User: The target is a DUF6431 domain-containing protein from a Peptococcaceae bacterium.

Target sequence: MIILREHVTVEKYIESFAAGCPESLKPTVCPSCGYEGKLHRHGRYLRKLFMVGGEFEIPIYRFKCPCCKKAVGLLPSFVCEGSQVGLSIHEEVLRKRSEGESLVKIENTLIVAGGPYSERTLWRWTRMWDIKLRIAAAGLWKYILTSMPHLTLLVGKLLPRDEWGHLFSAFKQLREKAGLLEHLSVAAAGGV

Starting minibinder: MSAQEKILKAYEEYLKLATEFENKIDAAEKRGDIAEAQRLDDEYRKIVYPKAQALMELIKKAQQ

Folding the sequences together gives this model.
Amino acid sequence: MIILREHVTVEKYIESFAAGCPESLKPTVCPSCGYEGKLHRHGRYLRKLFMVGGEFEIPIYRFKCPCCKKAVGLLPSFVCEGSQVGLSIHEEVLRKRSEGESLVKIENTLIVAGGPYSERTLWRWTRMWDIKLRIAAAGLWKYILTSMPHLTLLVGKLLPRDEWGHLFSAFKQLREKAGLLEHLSVAAAGGV
Amino acid sequence: MSAQEKILKAYEEYLKLATEFENKIDAAEKRGDIAEAQRLDDEYRKIVYPKAQALMELIKKAQQ
């Protein structure tokens, strides 16, 4: 799978990709063999997506490498690979945990599409993202520090359970439209 | 004690305690005891999270 590097809202994605993948956003590098050039259009499918803002149906466009013949999907950055649950829901869970809420409280109070989500599901999500943060934190902080170079001590020094709060606070100051997890997902995928 | 020394001492205390909890949580997960891992996570939230927040406030104050 390739992650779309341009961050767009789910509504803008649906609008912009309704008639096909825009030519300017087509993948130009095969993730399997490294071929550089136009990948060939290879169909699409519709995927149900649960987001904080509601339930959506989005098109996923596929491409075929002319060199190695492997097919690959192009995913928008707000999608979690292999899941109907979008990154905005995962991010809301991480934010609530970072503000001190227990997973039991989150399970009982989180009202979003595709729910309710069990405490055990929330545990699996938070552990997965803690692991991903350990790998991607340096790249994410490099991005943030380019815009806010006077942030100081403890950047990247806390365990993930506490680092999320630091990151959310910094990201709020950036006023980014795309969420923290969308940026981290692009950084972790190596497709930047 | 200087502000930098206070911050470093608070960070060392935080890191030691946070790491001890994380090791226990990871061990519980690896043996499949998710209930114990979640119980330890709740204790982490009560004990370590306030120390992490206090440390962040010390940093913020020193930057002013």

Reply: All structures and binding effects here are computed predictions, not experimental findings.

User: Does the binder hold the target more tightly with Asp26 to Glu and Ile34 to Gln?

Reply: No, predicted binding is far weaker. In the first helix, Asp26 forms a salt bridge with target Arg127; in the second, Ile34 grazes target Arg120 and Trp123. The variant has no reliable pose, so the cause is unclear.

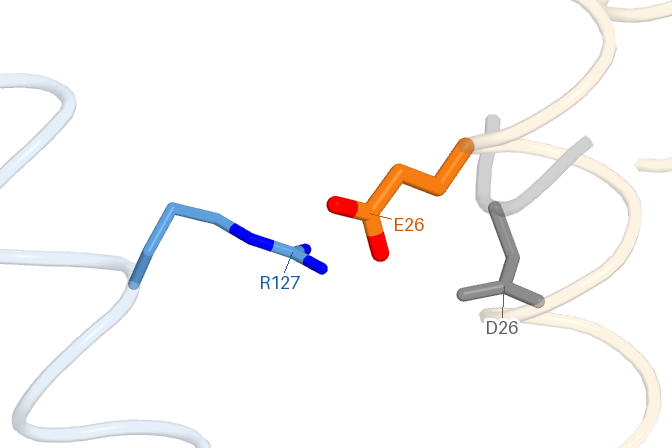
Asp26 to Glu beside target Arg127, with old side chains gray, new ones orange and target residues blue. Only one of the repeated predictions is pictured each time, with dashes for its possible hydrogen bonds; the description keeps to bonds found in a majority of the models.

User: Is Tyr11 to Trp, Glu22 to Ser, Asp26 to Lys and Glu29 to Tyr an upgrade or a downgrade?

Reply: A large predicted downgrade, with no trustworthy pose. Tyr11 normally lies against target Leu154 and Lys157. The three acids all pair with target Arg127, so removing them and adding a positive charge plausibly turns attraction into repulsion.

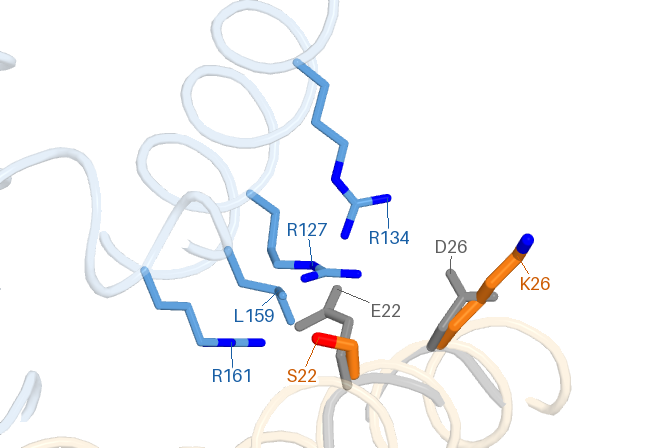
Glu22 to Ser and Asp26 to Lys, overlaid on the earlier pose near target Arg127, Arg134 and Arg161.

User: Do Tyr14 to Glu, Glu22 to Arg, Asp26 to Glu and Ile34 to Thr improve recognition?

Reply: No, predicted recognition worsens sharply, and the placement is uncertain. Tyr14 hydrogen-bonds to target Asp162, and Glu22 pairs with three target arginines. Both replacements would probably face like charges.

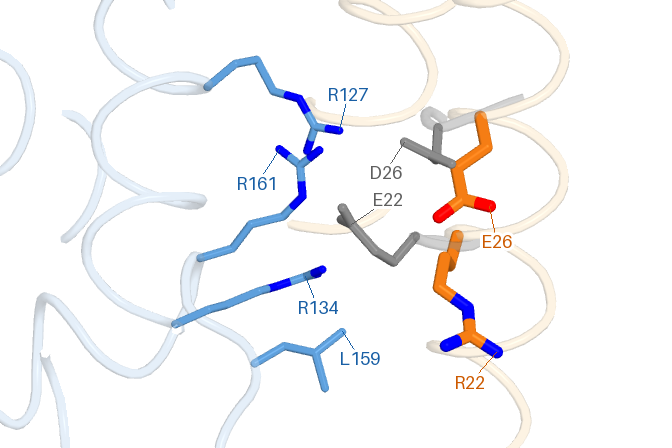
Glu22 to Arg and Asp26 to Glu, overlaid on the earlier pose near target Arg127, Arg134 and Arg161.

User: Give a verdict on Ala18 to Ile, Gln38 to Phe, Leu55 to Met and Gln63 to Ser: tighter, looser or the same?

Reply: Much looser in the model, which finds no convincing pose. Ala18 meets target Leu159, and Gln38 meets target Glu119 and Trp123. Bulkier replacements may crowd these spots, but no swap can be singled out.

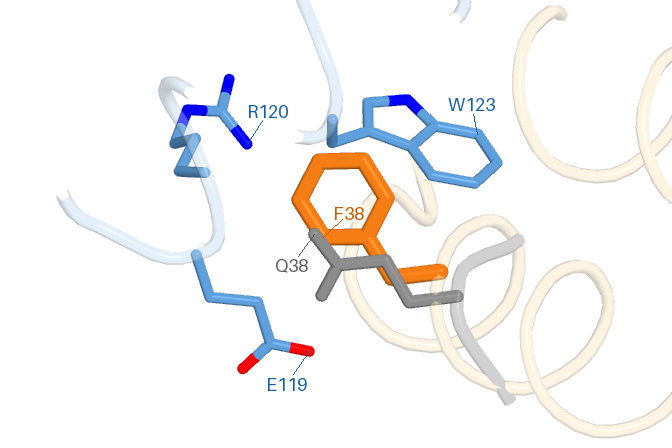
Gln38 to Phe, overlaid on the earlier pose near target Glu119, Arg120 and Trp123.

User: What is the effect of Gln38 to Met and Ala52 to Phe?

Reply: Positive, as predicted. Both second-helix positions keep their partners, while Met38 adds target Arg120 and Phe52 reaches target Leu158. Greater nonpolar coverage may be responsible, though binder Asp41 also gains a salt bridge to target Arg97. This becomes the current lead.

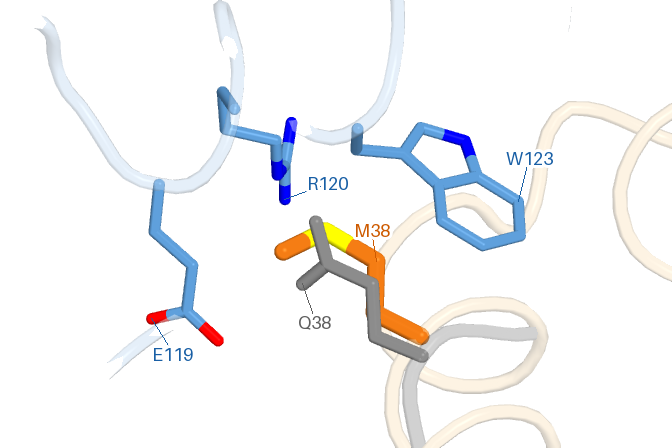
Gln38 to Met beside target Glu119, Arg120 and Trp123.

User: Do Phe21 to Tyr and Arg45 to Gly bind more tightly than the current lead?

Reply: No, computed binding is far weaker. Position 21 makes no lasting target contact either way. Gly45 gives up arginine's contacts with target loop residues Gly100 and Ser102, and binder Tyr11 slips off target Leu154 and Lys157.

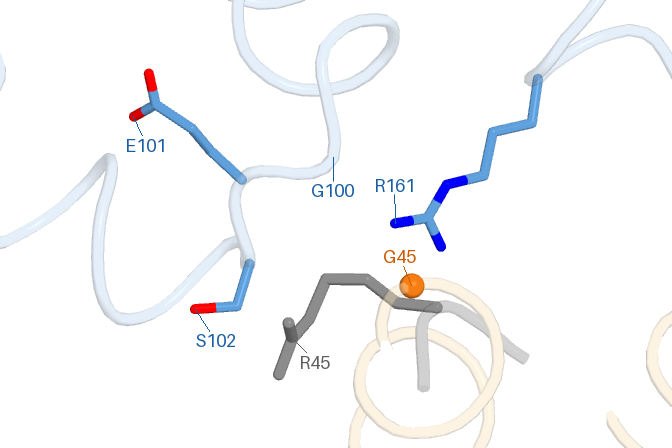
Arg45 to Gly near target Gly100, Ser102 and Arg161.

User: Upgrade or downgrade for Arg45 to Gly with Ile59 to Val?

Reply: A steep predicted downgrade. The same loop contacts disappear, and the shorter Val59 loses target Leu153 and only brushes Leu154. Binder Tyr11 also leaves target Leu154, suggesting that this hydrophobic patch is poorly covered.

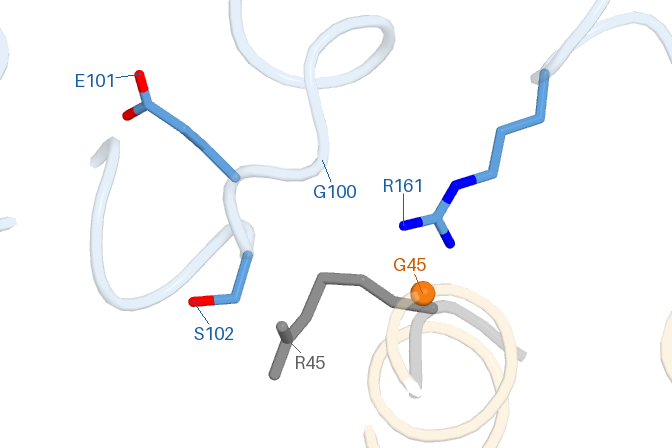
Arg45 to Gly beside target Gly100, Glu101 and Ser102.

User: Is recognition better with Tyr14 to Phe and Glu29 to Asn?

Reply: No, predicted recognition is about unchanged. Phe14 loses tyrosine's hydrogen bonds but still rests against target Leu158 and Asp162. Asn29 drops the salt bridge to target Arg127 while still bonding to Trp123. Those lost links seem dispensable here, but the current lead stays.

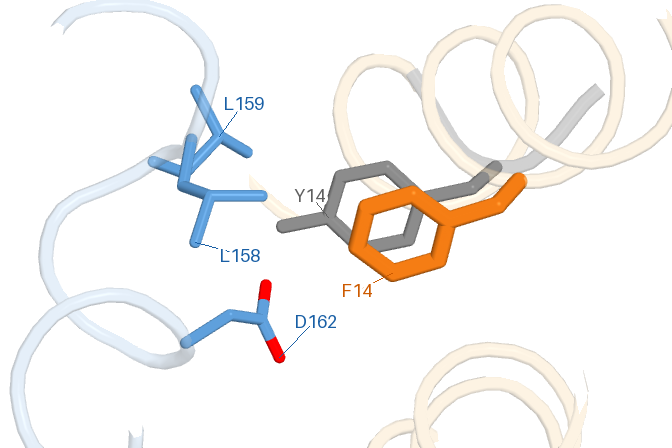
Tyr14 to Phe beside target Leu158, Leu159 and Asp162.

User: Your verdict on Lys6 to Glu, Tyr11 to Phe, Leu17 to Ala and Met38 to Gln?

Reply: Looser, by prediction. Phe11 gains target Leu158 but cannot hydrogen-bond to the Lys157 backbone, and Gln38 loses target Arg120. Positions 6 and 17 have no persistent target contact, though they could affect the binder's fold.

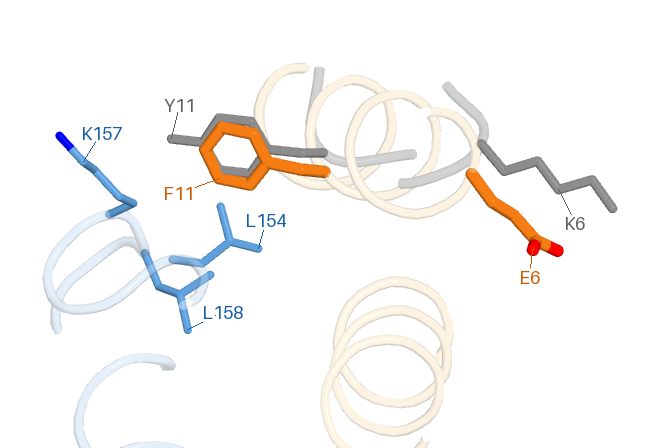
Tyr11 to Phe and Lys6 to Glu, with target Leu154, Lys157 and Leu158.

User: What is the effect of Glu29 to Asp, Arg45 to Gly, Tyr49 to Thr and Ile59 to Met?

Reply: Positive in the model. Asp29 keeps its bonds to target Trp123 and Arg127. Thr49 still touches target Glu99 and Gly100, without tyrosine's backbone hydrogen bonds. Met59 covers target Leu153 and Leu154 and adds His166, perhaps through its longer reach. Gly45 again sheds contacts, so it is evidently tolerable in this combination. All four carry into the current lead.

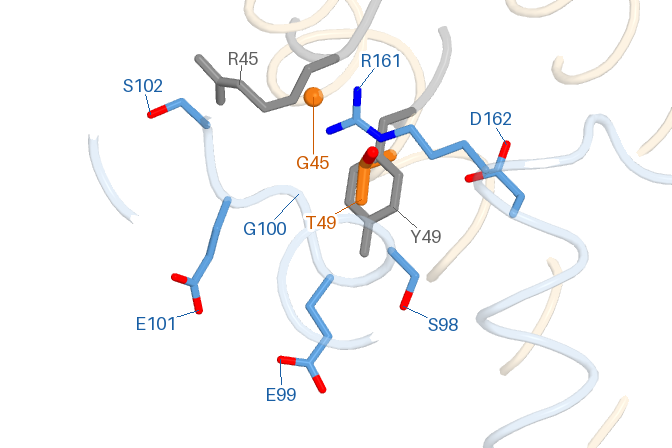
Tyr49 to Thr and Arg45 to Gly near target Glu99, Gly100 and Ser102.

User: Is binding tighter with Tyr14 to Arg and Val48 to Asn?

Reply: No, it is predicted to be much weaker. Arg14 forms a salt bridge and Asn48 a hydrogen bond with target Asp162. However, position 14 loses target Leu158 and Leu159, and binder Tyr11 loses packing too. The polar gains apparently cannot compensate.

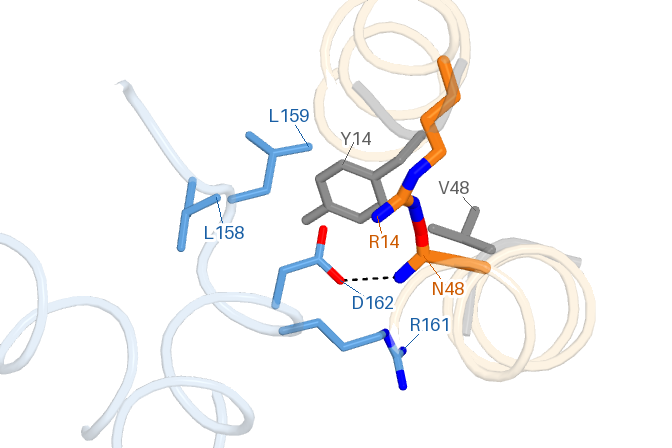
Tyr14 to Arg and Val48 to Asn around target Leu158, Leu159 and Asp162.

User: Are Met38 to His and Asp41 to Val an upgrade or a downgrade?

Reply: A major predicted downgrade, without a dependable pose. Met38 nestles among target Leu103, Glu119, Arg120 and Trp123, while Asp41 bridges target Arg97 and Arg161. Valine cannot pair with those charges, and histidine may fit less well than flexible methionine.

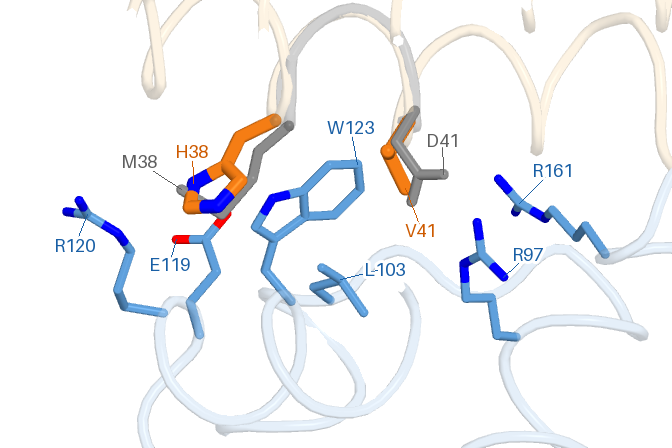
Asp41 to Val and Met38 to His, overlaid on the earlier pose near target Arg97, Trp123 and Arg161.

User: Do Ala18 to Lys and Leu55 to Pro improve recognition?

Reply: No, modelled recognition falls sharply, and no clear pose emerges. Ala18 and Leu55 touch target Leu159 and Leu154, respectively. Lysine brings bulk and charge to a nonpolar contact, and proline probably disrupts the second helix.

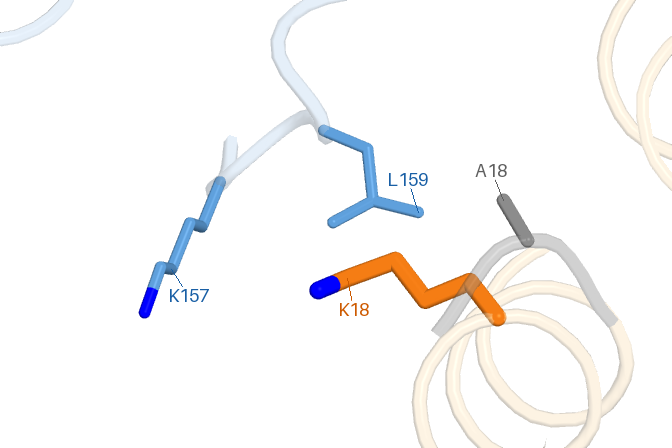
Ala18 to Lys near target Lys157 and Leu159.

User: Tighter, looser or the same with Tyr11 to Leu, Ile25 to Thr, Asp26 to Glu and Tyr44 to Phe?

Reply: Looser, the model predicts. Leu11 loses target Leu158 and the backbone bond to Lys157, while Phe44 loses the hydrogen bond to target Asp162. Thr25 and Glu26 keep their partners, target Trp123 and Arg127, so the missing tyrosines are likelier causes.

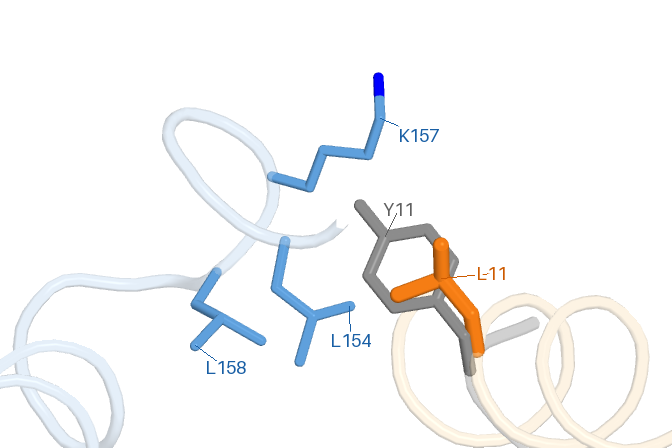
Tyr11 to Leu beside target Leu154, Lys157 and Leu158.

User: What do Tyr14 to His and Phe52 to Leu do?

Reply: Negative, as computed. His14 still hydrogen-bonds to target Asp162 but loses Leu158 and Leu159, and Leu52 no longer reaches target Gly165. Both smaller side chains seem to cover this surface less well.

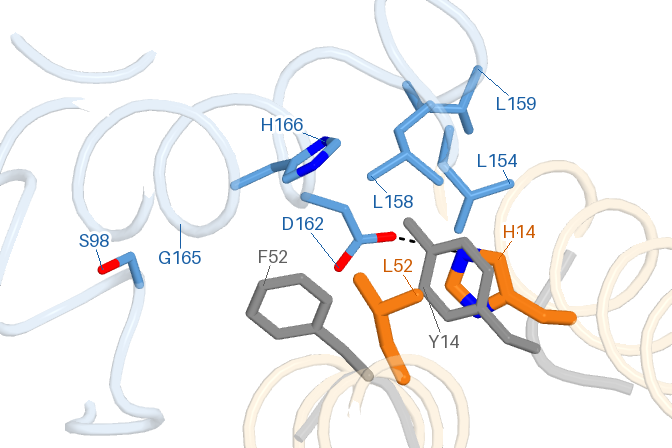
Phe52 to Leu and Tyr14 to His around target Leu158, Asp162 and Gly165.

User: Do Gly45 to Tyr and Phe52 to Lys tighten binding?

Reply: No, predicted binding weakens greatly. Tyr45 adds hydrogen bonds to target Arg97 and Arg161, and Lys52 trades phenylalanine's packing for a salt bridge to target Asp162. But the binder shifts, and its Tyr11 loses target Leu154 and the Lys157 backbone bond. Local gains may come at the expense of overall fit.

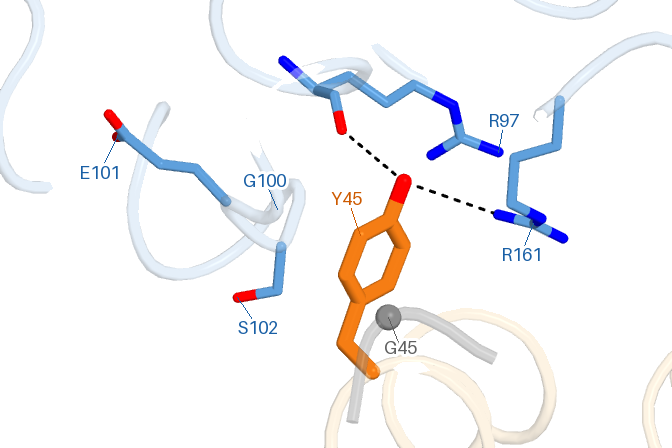
Gly45 to Tyr among target Arg97, Gly100, Ser102 and Arg161.

User: Upgrade or downgrade for Ala18 to Leu and Tyr44 to His?

Reply: A large predicted downgrade. Leu18 moves from target Leu159 to Lys157 and Leu158, while His44 abandons target Arg161 and Asp162 for Leu159. Binder Tyr11 loses packing as well, suggesting that the helices sit differently against this loop.

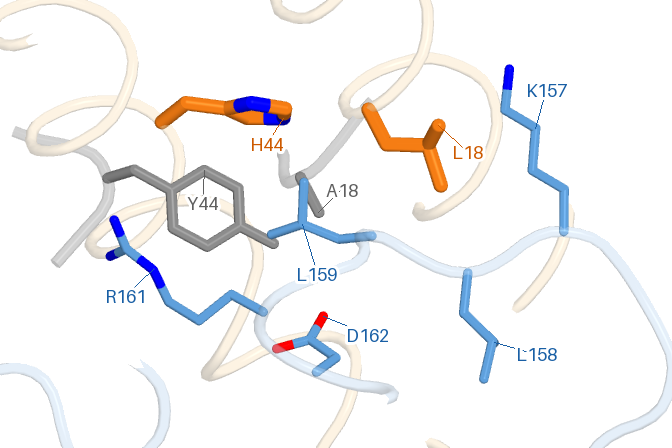
Tyr44 to His and Ala18 to Leu near target Lys157, Leu159 and Asp162.

User: Which design is best overall?

Reply: The current lead, carrying Asp29, Met38, Gly45, Thr49, Phe52 and Met59. It is predicted to bind far better than the start, with a confidently modelled interface.

Final sequence: MSAQEKILKAYEEYLKLATEFENKIDAADKRGDIAEAMRLDDEYGKIVTPKFQALMELMKKAQQ

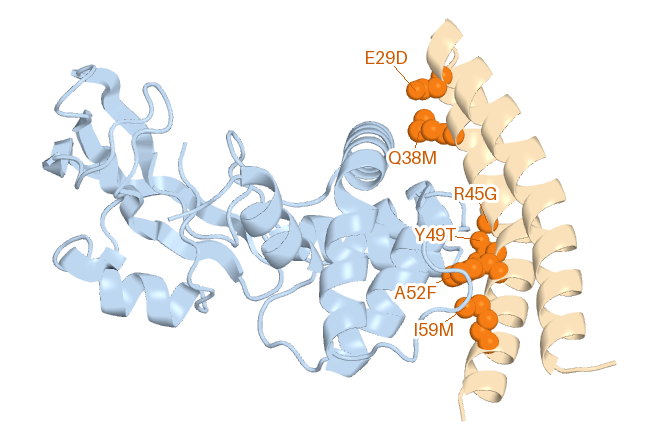
The final complex, with target pale blue, binder pale orange and changed side chains as orange spheres.

User: What does this target want from a binder?

Reply: The predictions favor hydrophobic coverage of the target loop from Leu153 to Leu159, supplied by binder Tyr11, an aromatic ring at 14 (Tyr or Phe), a small Ala18, Phe52, Leu55 and Met59. Binder Tyr44 hydrogen-bonds to the neighboring target Asp162.

Around target Trp123, they favor flexible, nonpolar Met38, along with acids at binder positions 22, 26 and 41 facing target Arg127, Arg97 and Arg161. Position 29 appears to tolerate a neutral hydrogen-bonding residue, and 45 and 49 can be small in the right combination.

They disfavor positive charges facing those arginines, bulk at 18, proline within a helix, and exchanging aromatic packing for salt bridges to target Asp162. Since every variant combines swaps, these individual preferences remain inferences.